Biochemist: The target is the chloroplastic 30S ribosomal protein 3 from Chrysochromulina: MKLELKILWSNNFLGLAIDQTSTKCRLPITSYYFWPKTEAWEQLKIELAFKPWIKDREKAHILNSAAEVMNFWRANRNSEPFKEVINHFPDVNIVKINT

The starting nanobody, numbered sequentially along its chain, is: EVQLQESGGGLVQAGGSLRLSCAASGSGFRIGSMGWYRQAPGKQREVVAVIKRDGTALYVDSVKGRFTISRDNAKNTVYLQMNSLKPEDTAVYYCNVFVRGPGPYFEWGKGTLVTVSS

Structure prediction before any mutation:
């Protein structure tokens, strides 16, 4: 089982959520949190804290990945073609949404 | 920089109660979620309870119905009322807070020891 970061990418916000996945199933382990309107990174960390079956190393890794996406979005949301966003994060499930 | 001051730990008999407090102080900050974690000897640190700024409280199953987390936003203080204590609740209890603002982060207290004797 491994963690997957899911991103809804918009020029105005990010949606962030985490699933636990395997070849046979997908388990949503957090809700979606929308940033910067809410403190999404705070909320993801809180939800992960209550999942004791997930190793601390995996929690740290996925939260670091979330922070990297959030920093990249802040710097590039208006200037970077979406294809380049996907190429920059090949291990993150990023979907563009129109708002 | 945020500084955390924990208090309220001690020795108590099984079935007894303790109330932990943790006050956050400093300048130029806002506190988001606040919470308590614990670490028993030879074990990893685990979450006990978290309270969000809107008052939403979350508990690990082993303490539901026995522990109550609360906060005083005017004092930036979080409390943990621990009732019906068991020997397995023996641990160092750590305060944890989310510090909002430029460069947000989680801050940890130094810990307060709770010992529950049988």
């Amino acid at each position: 089982m491994k963690l997957e970061l899911k991103i809804l990418w918009s020029n105005n916000f990010l949606g962030l959520a985490i699933d636990q996945t395997s070849t046979k199933c997908r388990l949503p382990i957090t809700s979606y949190y929308f940033w910067p309107k809410t403190e999404a990174w705070e909320q993801l960390k809180i939800e992960l804290a209550f999942k004791p079956w997930i190793k601390d190393r995996e929690k740290a890794h996925i939260l670091n990945s979330a922070a990297e996406v959030m920093n990249f979005w802040r710097a590039n949301r208006n200037s970077e073609p979406f294809k380049e966003v996907i190429n920059h994060f090949p291990d993150v499930n990023i979907v563009k949404i129109n708002t | 920089e945020v500084q955390l001051q924990e208090s309220g730990g001690g020795l108590v008999q099984a079935g007894g109660s303790l109330r932990l407090s943790c006050a956050a102080s400093g300048s130029g900050f806002r506190i988001g979620s606040m919470g308590w974690y614990r670490q028993a000897p030879g074990k990893q640190r685990e979450v006990v309870a978290v309270i969000k700024r809107d008052g939403t409280a979350l508990y690990v199953d082993s303490v539901k119905g026995r522990f109550t987390i609360s906060r005083d936003n005017a004092k930036n203080t979080v409390y943990l009322q621990m009732n019906s204590l068991k020997p397995e609740d023996t641990a160092v209890y750590y305060c944890n807070v989310f510090v909002r603002g430029p460069g947000p982060y989680f801050e940890w207290g130094k810990g307060t020891l709770v010992t529950v004797s049988s």

Structural biologist: All structures and binding effects here are computational predictions, with no laboratory measurement behind them.

Biochemist: The first trial is Arg100Lys in the binder's CDR3. Arg100 lies against target Glu39 and forms a salt bridge with Glu42. Claim: the variant is predicted to bind better than the starting design. Agree or disagree?

Structural biologist: Disagree; it is predicted to be about equal. Lysine keeps the charge but loses the bridge and only grazes Glu39, so that bridge seems dispensable. The starting sequence remains the working design.

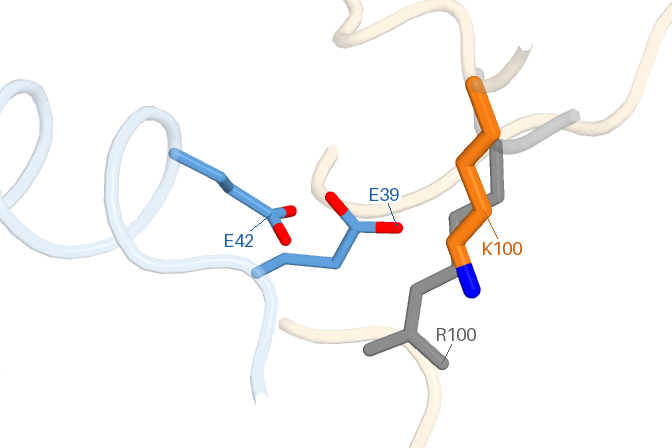
Arg100Lys beside target Glu39 and Glu42, with the old side chain gray, the new one orange and target residues blue. Only one of the repeated predictions is pictured each time, with dashes for its possible hydrogen bonds; only those that persist from model to model count as bonds in the text.

Biochemist: Leu58Tyr replaces a CDR2 leucine that rests on target Phe50. Is predicted binding better, worse or the same?

Structural biologist: About the same, so Leu58 stays. Tyrosine reaches target Ile46 as well as Phe50, but contacts elsewhere are reshuffled, with binder Tyr37 leaving target Ala49, for example. Gains and losses may cancel.

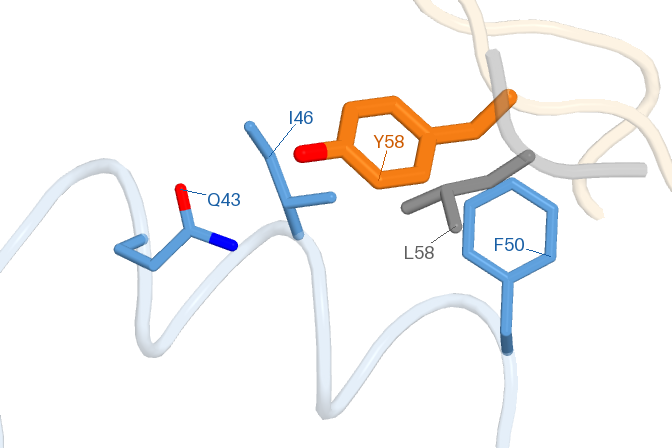
Leu58Tyr with target Gln43, Ile46 and Phe50.

Biochemist: In CDR1, Ser33 hydrogen-bonds to target Glu42 through both backbone and side chain. True or false: Ser33Pro would cost some predicted binding.

Structural biologist: True, the predicted loss is large, and no reliable bound arrangement emerges. Proline has neither a backbone NH nor a hydroxyl to offer the glutamate, and its ring may also distort the backbone.

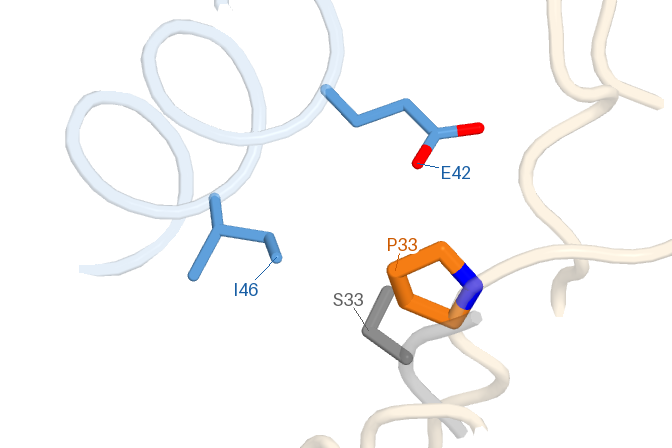
Ser33Pro with target Glu42 and Ile46.

Biochemist: Next is Gly32Asn/Leu58Phe. Gly32 in CDR1 brushes target Glu42, and Leu58 sits against target Phe50. Should we expect the variant to keep, gain or lose binding?

Structural biologist: It is expected to lose a great deal, and its placement is uncertain. Since position 58 accepts the similar tyrosine, I suspect Asn32, which may crowd a spot suited to glycine. The pair cannot settle that.

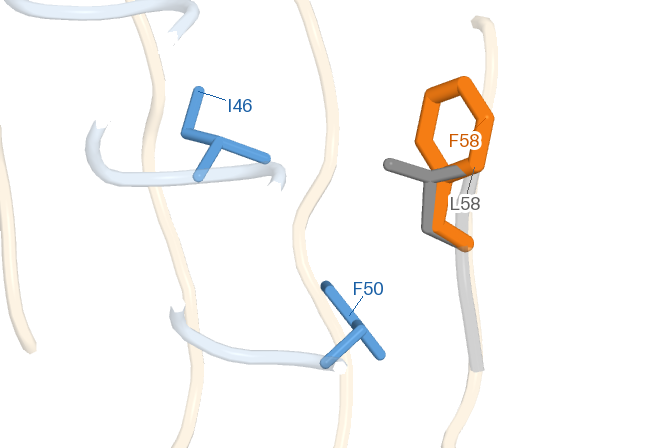
Leu58Phe near target Ile46 and Phe50, with the variant laid onto the earlier design's pose.

Biochemist: Lys52Thr/Arg100Lys changes CDR2's Lys52, which hydrogen-bonds to target Gln43, and Arg100, with its Glu39 and Glu42 contacts. Claim: this is predicted to beat the working design. Agree or disagree?

Structural biologist: Disagree; it is predicted to bind far worse, with no convincing docking. Arg100Lys alone is neutral in this background, which implicates Thr52, by itself or in combination. Threonine is uncharged and probably too short to reach where lysine does.

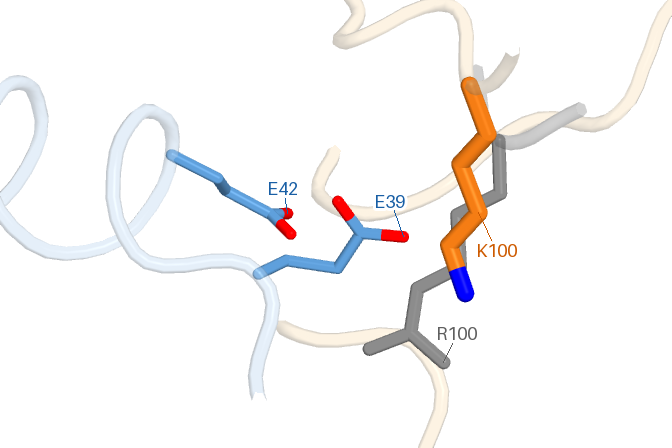
Arg100Lys with target Glu39 and Glu42.

Biochemist: Gly103Arg/Phe106Glu makes two CDR3 replacements. Gly103 has no consistent target contact, while Phe106 touches target Trp41, Glu42 and Lys45. Better, worse or the same in the predictions?

Structural biologist: Better, and this becomes the working design. Glu106 still lies against Trp41 and Lys45 and adds a salt bridge to the lysine. Arg103 reaches target Asn71, and binder Pro104 now meets Trp41. Charge pairing and a wider footprint could both help, though neither replacement is tested alone.

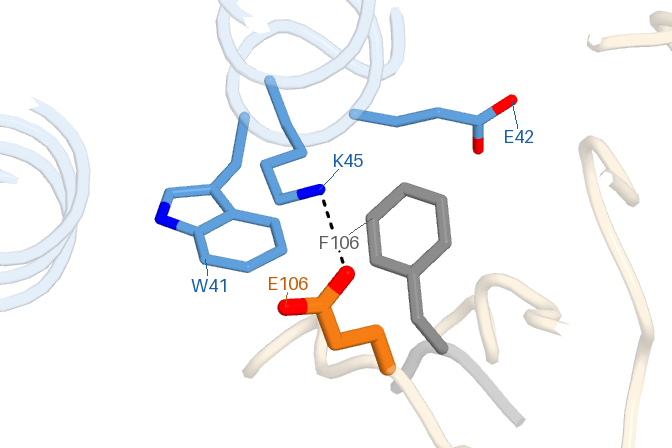
Phe106Glu with target Trp41, Glu42 and Lys45.

Biochemist: Now Ser33Thr/Phe98Tyr. Ser33 bonds to target Glu42, and Phe98 in CDR3 nestles among target Trp41, Glu42, Lys45 and Ile46. True or false: predicted binding suffers.

Structural biologist: True, it falls steeply in the prediction, leaving no dependable complex. Threonine adds a methyl group and tyrosine a hydroxyl, both close to Glu42. Either might overfill that region, but this trial cannot say which.

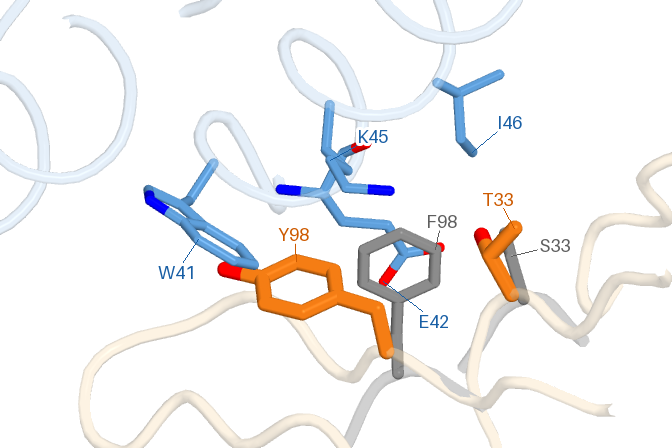
Ser33Thr/Phe98Tyr near target Trp41, Glu42, Lys45 and Ile46, with the variant laid onto the earlier design's pose.

Biochemist: Tyr59Arg alters a CDR2 residue that only skims target Phe50. Is binding expected to hold, rise or fall?

Structural biologist: It is expected to hold, and Tyr59 stays. Arginine makes equally little contact, so this side chain probably contributes little to the interface.

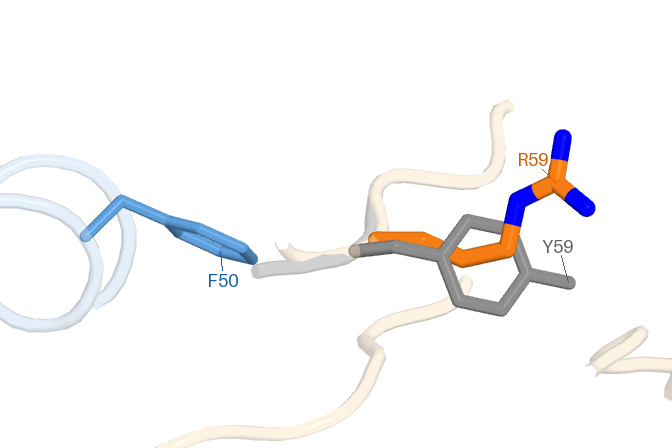
Tyr59Arg with target Phe50.

Biochemist: Leu58Val/Glu106Ile replaces the leucine on target Phe50 and the glutamate that touches target Trp41 and pairs with Lys45. Claim: predicted binding improves. Agree or disagree?

Structural biologist: Disagree; it is predicted to be much weaker, with no trustworthy binding geometry. Isoleucine cannot form the salt bridge, and valine may fall short of Phe50. Both are plausible costs, and I cannot separate them.

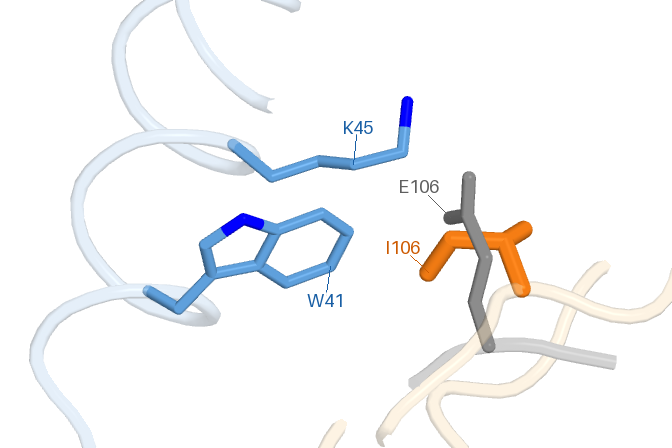
Glu106Ile with target Trp41 and Lys45.

Biochemist: Val50Pro/Tyr59Leu changes CDR2 twice. Val50 presses against target Ile46 and Phe50, while Tyr59 hardly meets Phe50. Does it come out better, worse or the same?

Structural biologist: Far worse in predicted binding, and the nanobody finds no clear position. Given that position 59 tolerates arginine, proline is the likelier cause. It could disrupt the strand that presents valine to this hydrophobic patch.

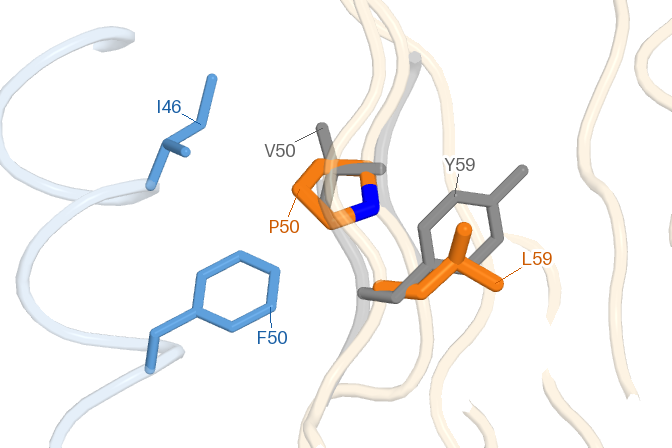
Val50Pro/Tyr59Leu near target Ile46 and Phe50, with the variant laid onto the earlier design's pose.

Biochemist: In Leu58Asn/Gly101Asn, the leucine covers target Phe50, and the CDR3 glycine grazes target Trp35. True or false: some predicted binding is lost.

Structural biologist: True, predicted binding drops. Asn58 still touches Phe50, Asn101 finds no lasting partner, and binder Arg100 loses its bridge to Glu42. A polar amide may suit the aromatic ring less well, or the loop may need glycine's flexibility.

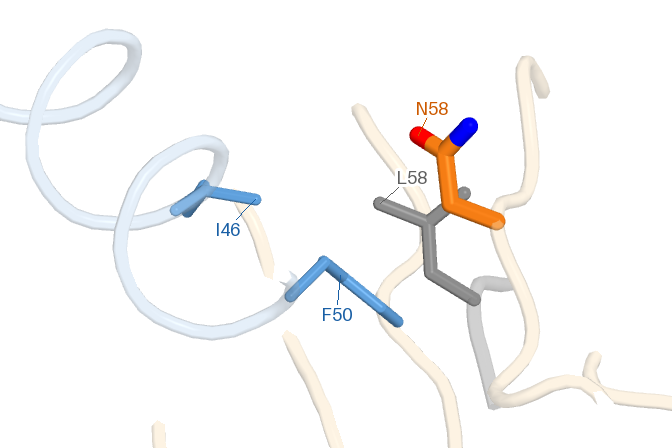
Leu58Asn with target Ile46 and Phe50.

Biochemist: Arg100Lys returns, now alongside Arg103 and Glu106. Arg100 again touches target Glu39 and bridges to Glu42. Is the expectation to keep, gain or lose binding?

Structural biologist: A large gain is predicted, making this the working design. Lys100 rests against Glu39 without the Glu42 bridge. Binder Arg103 adds a hydrogen bond to target Asn64 and contact with Ala67, while framework Gln44 meets target Lys55. Releasing the bridge may let CDR3 settle in a way that pays off only with the newer loop residues present.

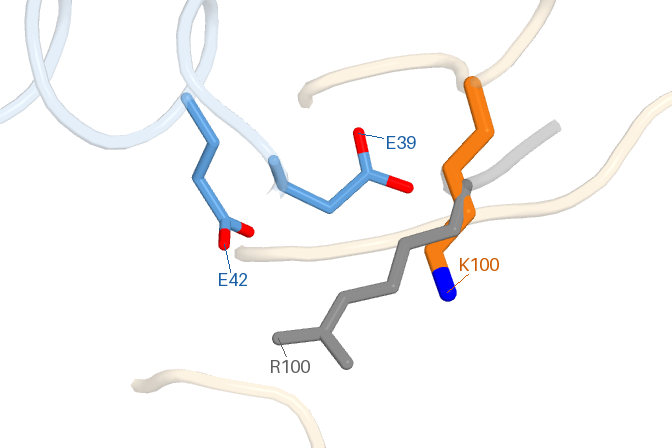
Arg100Lys with target Glu39 and Glu42.

Biochemist: Gly32Leu puts a side chain where glycine just brushes target Glu42. Claim: this is a better predicted binder than the working design. Agree or disagree?

Structural biologist: Disagree; it is predicted to be far worse. Leu32 contacts Glu39 and Glu42, and binder Lys100 bridges to Glu39. However, binder Asn96 loses its hydrogen bond to target Lys45, Phe98 leaves Glu39, and Gln44 leaves Lys55. A greasy side chain against two carboxylates may push the partners out of register, consistent with the earlier suspicion about crowding at position 32.

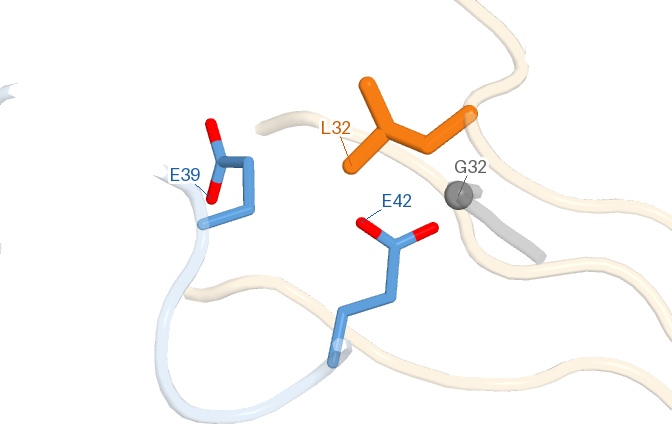
Gly32Leu with target Glu39 and Glu42.

Biochemist: Tyr59Arg/Gly101Tyr replaces two residues with only glancing contacts, to target Phe50 and Trp35 respectively. Is predicted binding better, worse or the same?

Structural biologist: Much worse. Arg59 still only skims Phe50, and Tyr101 has no steady partner. Lys100 gains the Glu39 bridge, but Phe98 leaves Glu39, and Arg103 loses its salt bridge to target Glu68 and its contact with Asn71. Tyr59Arg is neutral in an earlier background, so I suspect that replacing Gly101 reshapes CDR3.

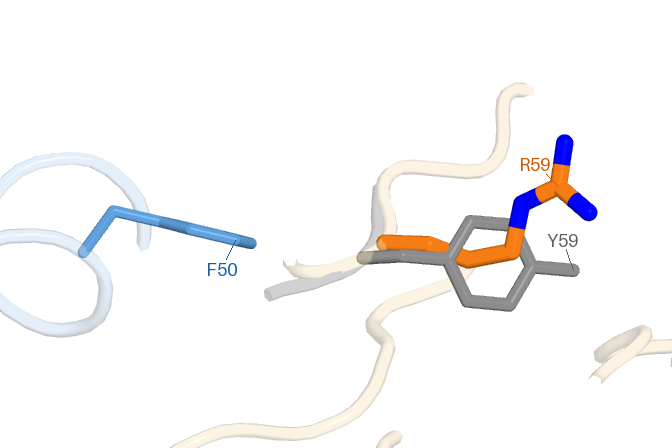
Tyr59Arg with target Phe50.

Biochemist: Next is Ser33Ala/Phe98Tyr. Ser33 makes its backbone and side-chain bonds to target Glu42, and Phe98 touches target Glu39, Trp41 and Glu42. True or false: this costs predicted binding.

Structural biologist: False; predicted binding is retained, and the working design stands. Ala33 keeps the backbone bond and lies against Glu42. Tyr98 still touches Trp41 and Glu42 and hydrogen-bonds to Glu39, which Lys100 also bridges. The serine hydroxyl seems expendable, at least in this pairing. Threonine's branching now looks the likelier problem in Ser33Thr/Phe98Tyr, although the backgrounds differ at position 100.

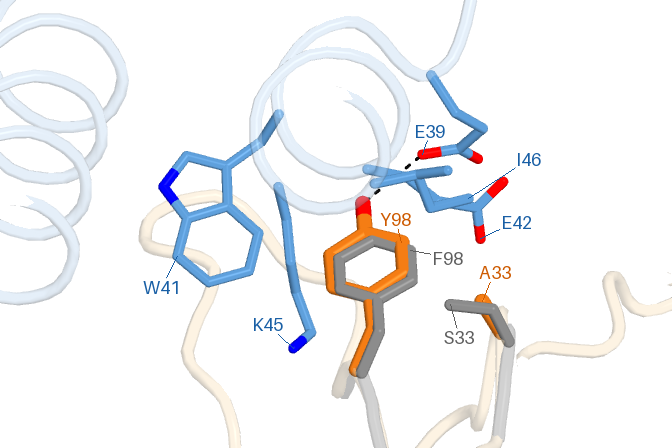
Ser33Ala/Phe98Tyr with target Glu39, Trp41, Glu42, Lys45 and Ile46.

Biochemist: Leu58Ile reshapes the side chain resting on target Phe50. Should it keep, gain or lose binding?

Structural biologist: It is expected to keep it, so Leu58 stays. Isoleucine also lies against Phe50, presumably offering a similar nonpolar surface.

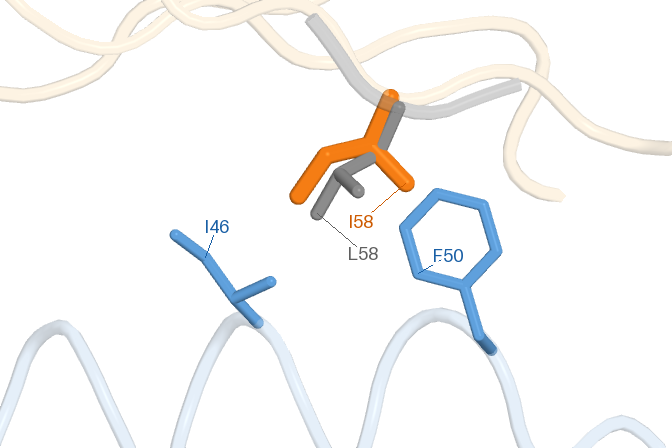
Leu58Ile with target Ile46 and Phe50.

Biochemist: Which design is best overall?

Structural biologist: The one carrying Arg100Lys/Gly103Arg/Phe106Glu, which has a confidently modelled interface and is predicted to bind far better than the start: EVQLQESGGGLVQAGGSLRLSCAASGSGFRIGSMGWYRQAPGKQREVVAVIKRDGTALYVDSVKGRFTISRDNAKNTVYLQMNSLKPEDTAVYYCNVFVKGPRPYEEWGKGTLVTVSS

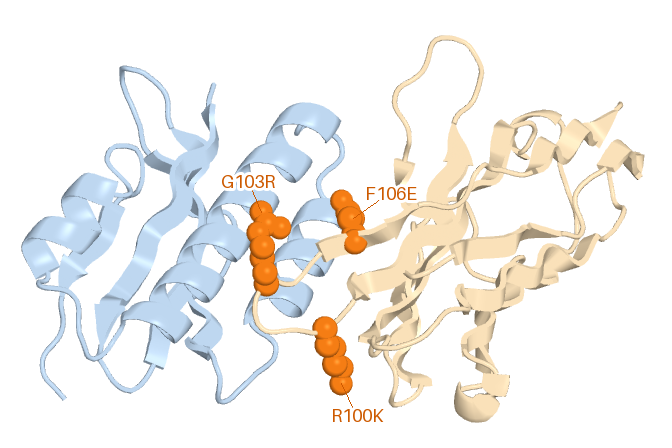
The whole final complex, with the target pale blue, the binder pale orange and side chains that differ from the start as orange spheres.

Biochemist: What does this target want from a binder?

Structural biologist: The predictions favor nonpolar cover for the target's helical Ile46, Ala49 and Phe50, supplied by binder Tyr37, Val47, Val50, Leu58 and the stem of Lys52. Position 58 also accepts isoleucine or tyrosine. Target Glu42 suits a small residue with a free backbone NH at binder position 33, and Trp41 an aromatic ring at 98.

In CDR3, they favor Lys100, Arg103 and Glu106 together. Lys100 lies on target Glu39, Glu106 pairs with Lys45, and Arg103 reaches Asn64, Ala67, Glu68 and Asn71. Binder Asn96 also bonds to Lys45, Pro102 and Pro104 extend the packing, and framework Gln44 and Arg45 hold the target loop around Ile54 through to Asp56.

The predictions argue against proline at 33 and bulk at 32. With less certainty, because the evidence comes from paired replacements, they disfavor threonine at 33 or 52, proline at 50, isoleucine at 106 and losing Gly101. An extra contact is no benefit in itself if it displaces those around it.